User: The target is a STAS/SEC14 domain-containing protein from Marinilabiliaceae: MDITVREDMMEIEIDRFVTIEDIVEAVNRYADGFDRLPSNHKLVINATKCRSNIRLRDLSKLDEVNRLLSERFDLLKVAILLSDPMYTAICMVYQQLIKSDRYFVQVFSTRSAAYSWLGKDVYSAKEC

The starting design is a 63-residue minibinder: MSEEVKQLKEVVKAAKKALKGLKKYIKEYIPVMPKEEKEHAKATEKIIKEDLKEAEEVIKEEQ

Folding the sequences together gives this model.
């Protein structure tokens, strides 16, 4: 897992096999560290080299993950980089499971689109 | 069991919303999409439809 920080955005690269249990464990392991992250956090997950056995029915196992992420940040935006249609489909359904106005996930096929989406909040005019 | 079925029903509801949005996106933009993007969007739609059908069958069997 490689971590890169660009501007105010963190990028994580995943290039291994990932199960739904791996996602749950990772979120729970990092939960103790969420207080050290900015309250407005922007994350890019580069999963273009990732492989997985996750199916649509596994998404029901992320209910607690969704609650934790929705509650720990004032704003959390996660851009996921994917090229495989199967994983893209799973992430698009996951986007609809999130019932929060503070936690957002979106899938992109290019890094430039992901960074553009994350940068929109930085250019908000309400900070005049 | 009942809690697991409730959670799966929420996934099915989310899948229907994702499919509806993707169908609308394809309808509005497919005339101007690059070929590779068209193929990716259609493949994604097909996968959501297939997984949705499978999930609905599981719910029926567990009720």
């Amino acid at each position: 897992m490689d971590i890169t920080v660009r501007e105010d955005m963190m990028e994580i690269e995943i290039d291994r096999f990932v199960t739904i249990e791996d996602i749950v464990e990772a979120v729970n392991r990092y939960a103790d560290g969420f207080d050290r992250l900015p309250s407005n956090h922007k994350l890019v997950i580069n999963a273009t080299k990732c492989r997985s056995n996750i199916r649509l029915r596994d998404l029901s196992k992320l209910d607690e993950v969704n609650r934790l992420l929705s509650e720990r940040f004032d704003l959390l935006k996660v851009a996921i980089l994917l090229s495989d249609p199967m994983y893209t489909a799973i992430c698009m359904v996951y986007q609809q499971l999130i019932k929060s106005d503070r936690y957002f996930v979106q899938v992109f096929s290019t890094r430039s689109a992901a960074y553009s989406w994350l940068g929109k909040d930085v250019y908000s005019a309400k900070e005049c | 069991m009942s809690e697991e079925v409730k959670q799966l029903k929420e996934v099915v509801k989310a899948a229907k919303k994702a499919l509806k949005g993707l169908k609308k996106y394809i309808k509005e933009y497919i005339p101007v999409m690059p070929k590779e993007e068209k193929e990716h969007a259609k493949a994604t739609e097909k996968i959501i439809k297939e997984d949705l059908k499978e999930a609905e069958e599981v719910i029926k069997e567990e009720q």

Where do they meet?

Advisor: Two binder helices lie against a mostly helical, largely hydrophobic site. Helix 1 meets target L56, S60, M92, V93, Q96 and L97. Helix 2 covers target P85, M86, T88 and A89 and reaches L56 and R55. All structures and binding outcomes here are computed predictions, not experimental measurements. The starting design is our first baseline.

User: Claim: the L52→F mutant is a better predicted binder than the baseline. Agree or disagree?

Advisor: Disagree; it is predicted to bind worse. Binder L52, on helix 2, only grazes target L56. With phenylalanine there is no reliable bound structure, so contacts cannot explain the loss.

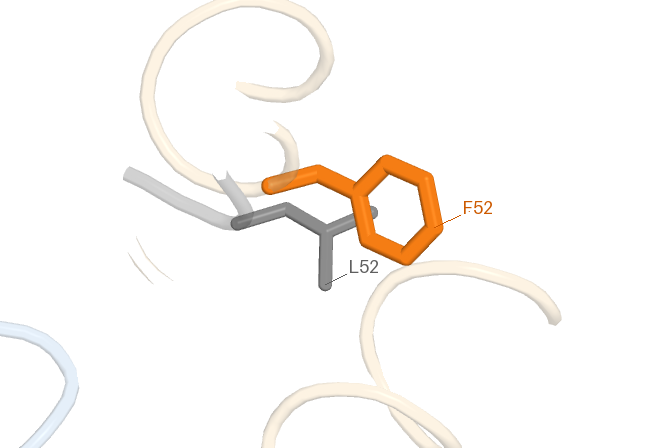
Close-up of L52→F, with the old side chain gray and the new one orange; target residues, blue in close-ups, are too distant to appear here. The close-ups each come from a single predicted structure, whose polar contacts are dashed; the discussion ignores those that don't recur across predictions.

User: Does V11→M reduce the binder's predicted hold on the target?

Advisor: Yes, the modelled hold is greatly reduced. On helix 1, V11 rests against target L56 and L97, whereas the mutant cannot be placed with confidence. Methionine is also hydrophobic, so its longer, more flexible shape is the likely problem.

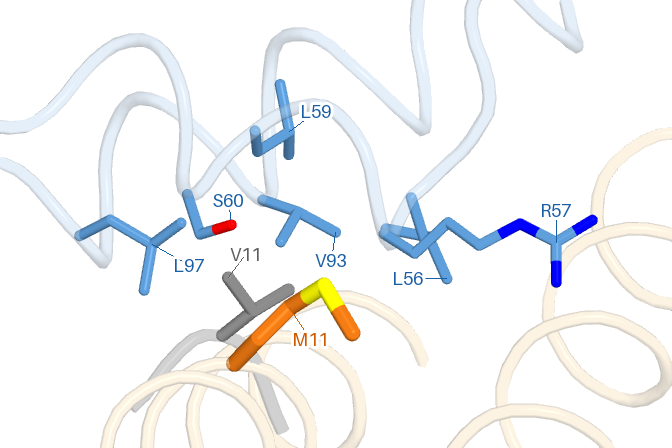
V11→M among target L56, R57, L59, S60, V93 and L97.

User: Does predicted binding survive A18→Y intact?

Advisor: No, it is predicted to weaken sharply. The methyl group of A18, on helix 1, nestles against target M92 and V93. The mutant's position on the target is uncertain, but an aromatic ring probably needs more room than these closely set helices allow.

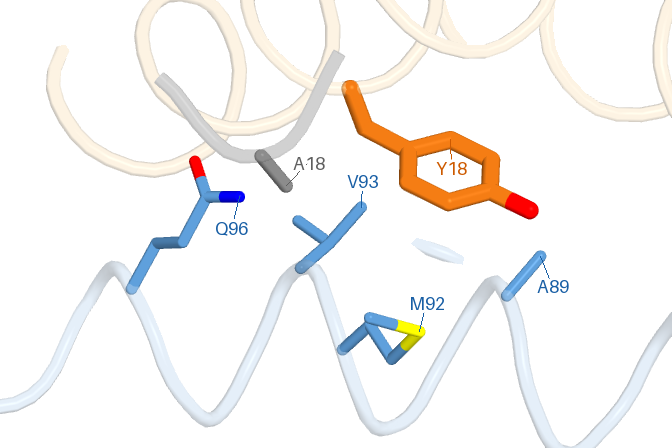
A18→Y with target A89, M92, V93 and Q96.

User: Indicate whether A15→K raises, lowers or preserves computed binding.

Advisor: It lowers computed binding by a wide margin. Binder A15, also on helix 1, touches target V93, and with lysine no dependable complex emerges. A long, charged side chain plausibly fits badly where a methyl group meets a hydrophobic surface.

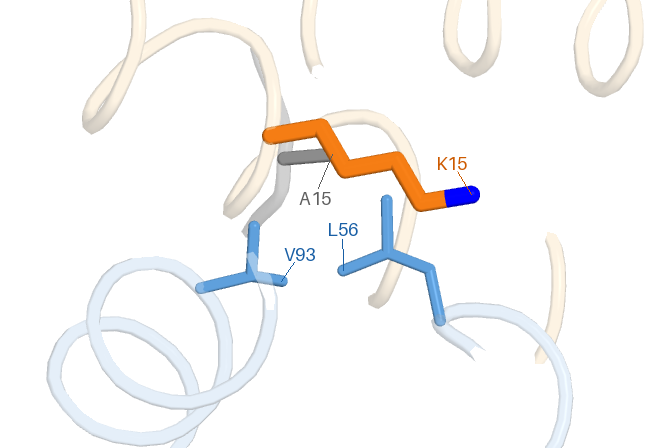
A15→K beside target L56 and V93.

User: Should I48→R be considered a predicted gain-of-binding mutant?

Advisor: No, a large loss is predicted. On helix 2, I48 makes a nonpolar contact with target A89. Arginine leaves the binding arrangement unresolved, perhaps because it would bury a charge with no acidic partner.

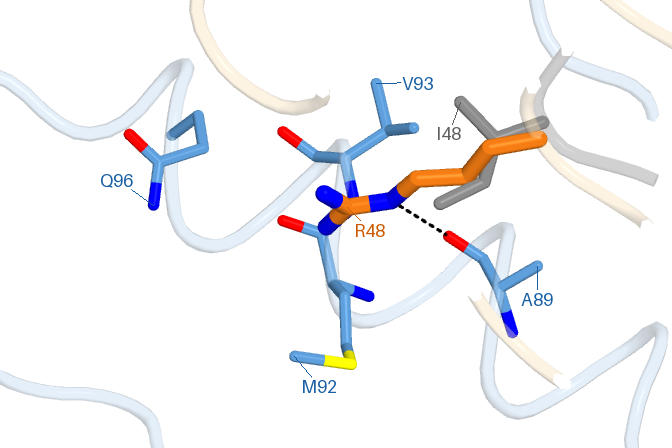
I48→R with target A89, M92, V93 and Q96.

User: Would E54→R be expected to bind better or worse than the baseline?

Advisor: Worse, by prediction. Binder E54, on helix 2, forms a salt bridge with target R55, while the new arginine finds no lasting contact. Reversing the charge removes an attraction and may add repulsion from target R55 and R57.

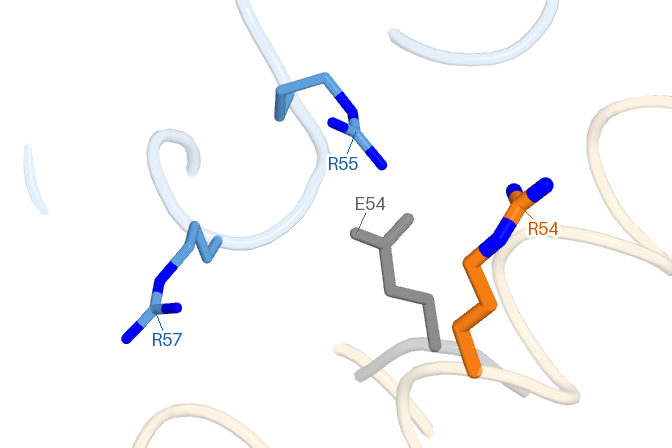
E54→R alongside target R55 and R57.

User: Claim: A14→T makes a better modelled binder than the baseline. Agree or disagree?

Advisor: Disagree; modelled binding is far worse. On helix 1, A14 lies against target Q96 and L97, and the threonine mutant has no trustworthy placement. Threonine adds bulk and favors helices less than alanine does, and either could matter.

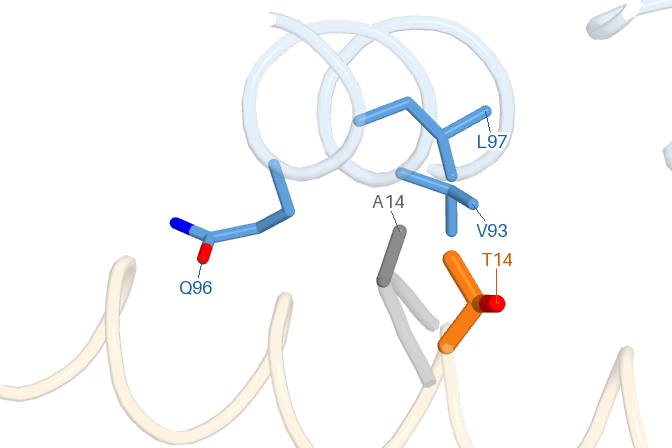
A14→T with target V93, Q96 and L97.

User: Does A14→V loosen the predicted hold?

Advisor: Yes, the predicted hold is much looser. The alanine's fit against target Q96 and L97 again gives way to an uncertain complex. Valine resembles threonine in shape but has no hydroxyl, which points to size or branching more than polarity.

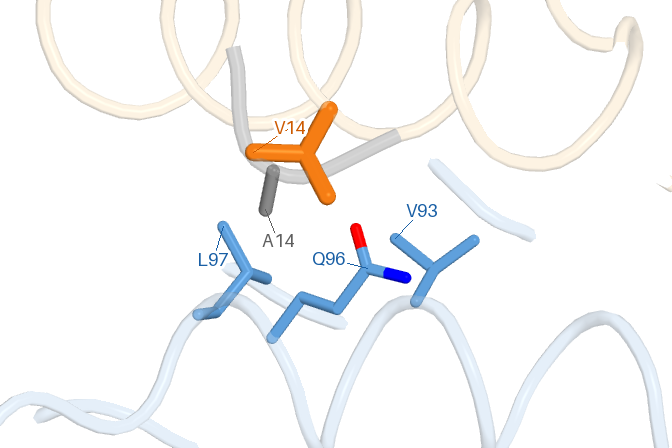
A14→V next to target V93, Q96 and L97.

User: Does computed binding come through A14→W intact?

Advisor: No, computed binding falls steeply. Whether tryptophan keeps the alanine's contacts with target Q96 and L97 is unclear, since the mutant has no convincing bound structure. Every replacement so far is larger than alanine, suggesting a shortage of space.

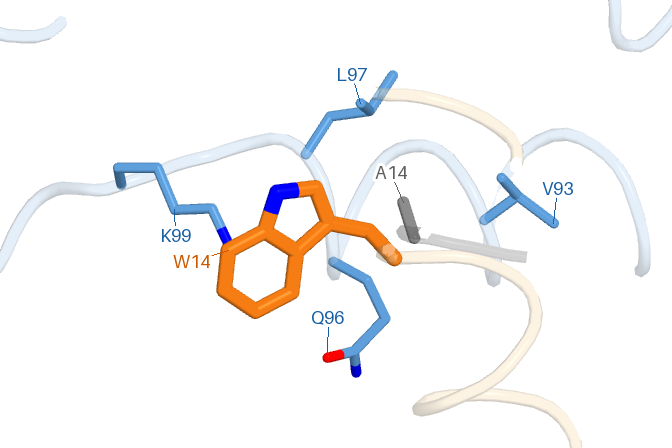
The A14→W mutant laid onto the earlier design's pose, with target V93, Q96, L97 and K99.

User: Does T44→H raise, lower or preserve predicted binding?

Advisor: It lowers predicted binding severely. Binder T44, on helix 2, sits against target T88 and A89. Histidine's ring may be too wide for that spot, though the mutant's docking is too doubtful to show it.

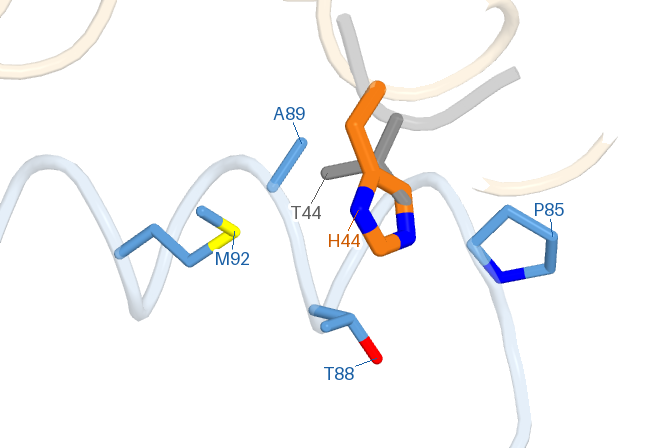
T44→H among target P85, T88, A89 and M92.

User: Does A43→K count as a gain in modelled binding?

Advisor: No, it loses modelled binding, so the starting design remains the baseline. At this helix 2 position, alanine and lysine both touch target P85, and the contacts don't explain the difference. One possibility is that a flexible, charged chain suits the nonpolar proline ring less well.

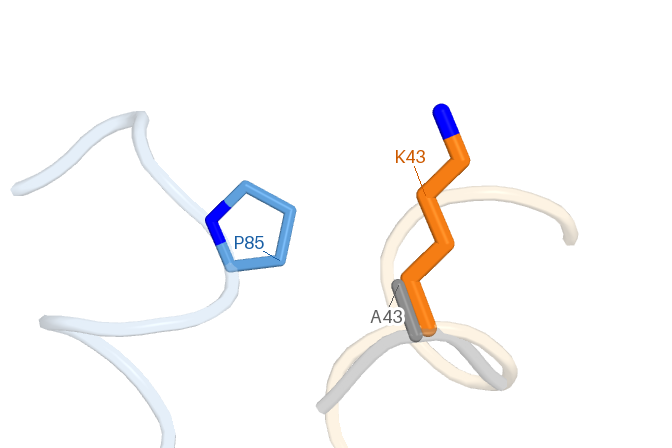
A43→K beside target P85.

User: Is V58→E predicted to bind better or worse than the baseline?

Advisor: It is predicted to bind better. On helix 2, V58 has no persistent contact with the target, but glutamate forms a salt bridge with target R57. Its added reach and negative charge probably account for the gain, complementing the same basic patch that binder E54 meets in the starting design. The baseline now carries V58→E.

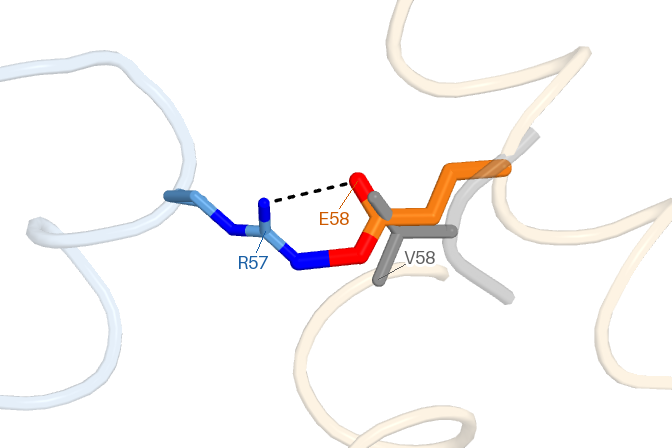
V58→E with target R57.

User: Claim: adding A14→M improves predicted binding over this baseline. Agree or disagree?

Advisor: Disagree; predicted binding is far worse. Methionine touches target Q96 and L97 just as alanine does, so the contacts alone give no reason. However, it is unbranched and comfortable in helices, which leaves extra size as the likeliest fault shared by the swaps at binder position 14.

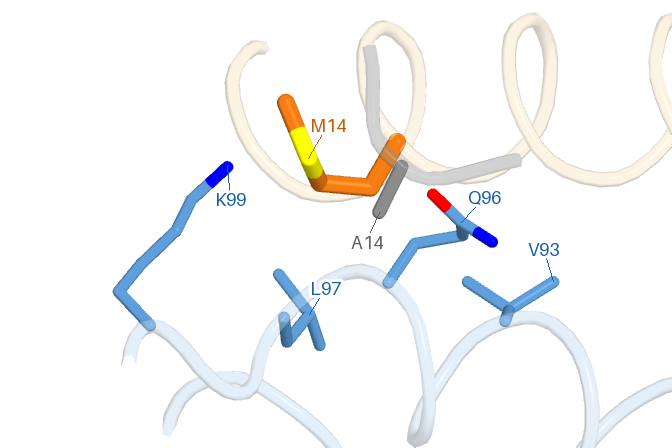
A14→M with target V93, Q96, L97 and K99.

User: Does E58→Y reduce the computed hold on the target?

Advisor: Yes, the computed hold drops sharply. The salt bridge to target R57 disappears, and tyrosine settles on no target residue. Elsewhere, binder V11 gains contact with target S60 and binder D51 forms a salt bridge with target R55, but these evidently don't compensate. This supports a role for the negative charge of E58, which stays.

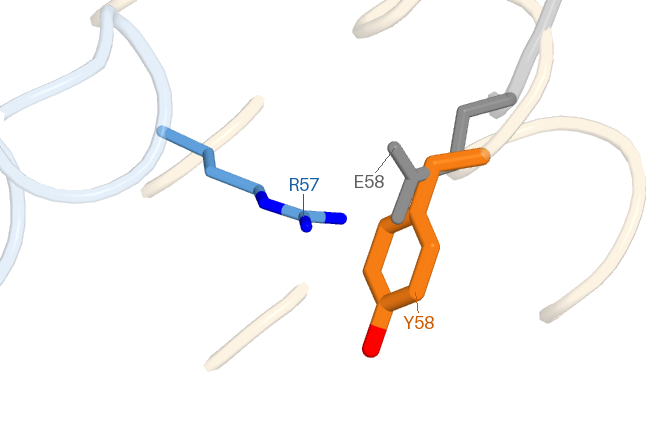
E58→Y alongside target R57.

User: Does modelled binding survive A15→V intact?

Advisor: No, modelled binding is much weaker. Valine keeps the alanine's contact with target V93, but binder V11, a helical turn away, loses target L56. The added bulk may nudge helix 1 out of place. Together with the lysine mutant, this suggests that position 15 needs to be small, whatever its charge.

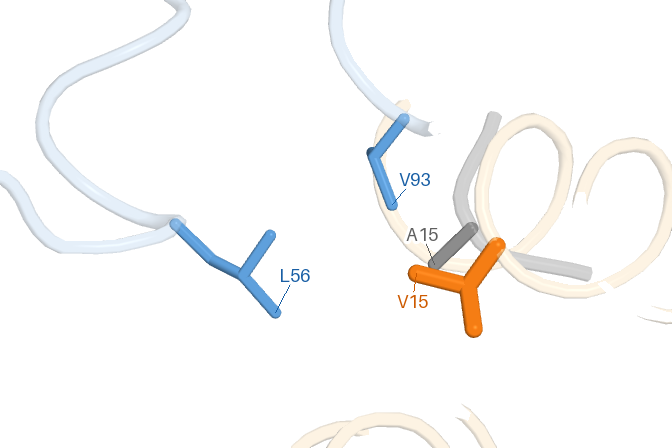
A15→V with target L56 and V93.

User: Indicate whether D51→W raises, lowers or preserves predicted binding.

Advisor: It raises predicted binding, and the swap joins the baseline. On helix 2, D51 touches target L56, while tryptophan lies against both L56 and R57. A broad ring plausibly suits the leucine and the arginine's long side chain better than a short carboxylate does.

The interface also shifts elsewhere. Binder H40 gains packing against target S83 and D84, binder V11 loses target L56, and binder E10 comes near the like-charged target D63. The predicted gain may therefore reflect more than the ring's own contacts.

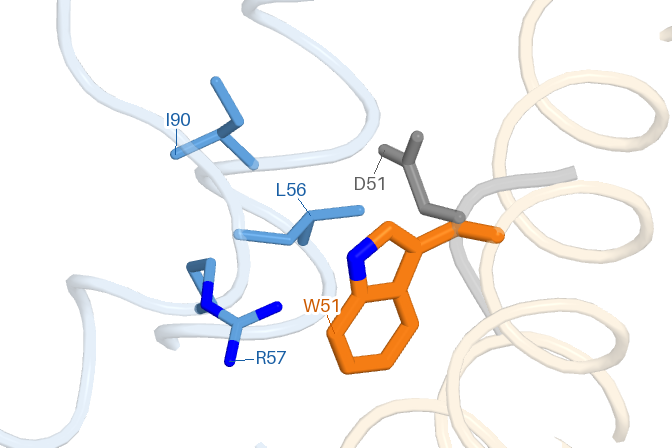
D51→W with target L56, R57 and I90.

User: Which design comes out best overall?

Advisor: The V58→E/D51→W mutant, which has a confidently modelled interface and is predicted to bind far better than the start. Its sequence is: MSEEVKQLKEVVKAAKKALKGLKKYIKEYIPVMPKEEKEHAKATEKIIKEWLKEAEEEIKEEQ

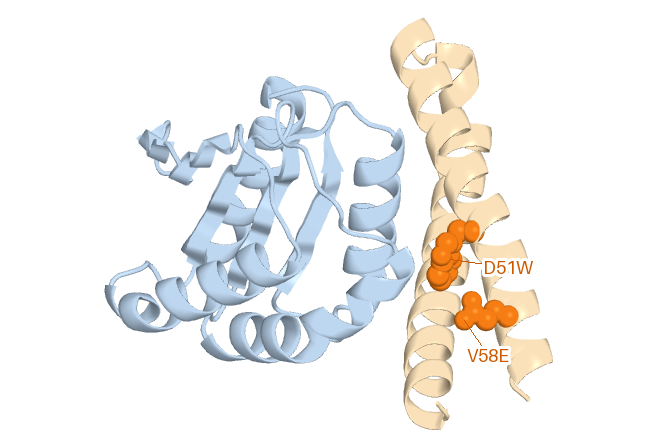
The whole final complex, with the target pale blue, the binder pale orange and the V58→E/D51→W side chains as orange spheres.

User: What does this target want from a binder?

Advisor: The predictions favor a close-fitting hydrophobic center with additions at its edge. On binder helix 1, that means alanines at 14, 15 and 18, facing target M92, V93, Q96 and L97. Valine is preferred to methionine at 11, although V11 has no consistent target contact in the final complex.

On helix 2, they favor compact A43 and T44 and nonpolar I48 over target P85, T88 and A89. Binder H40 and I47 also cover that stretch, and L22 on helix 1 meets target M92, but no swap tests them.

Around target R55, L56 and R57, the predictions favor a large aromatic side chain at binder position 51 and acidic ones at 54 and 58. They disfavor enlarging the helix 1 alanines or T44, placing positive charge at 15, 43, 48 or 54, and giving up the salt bridge to target R57.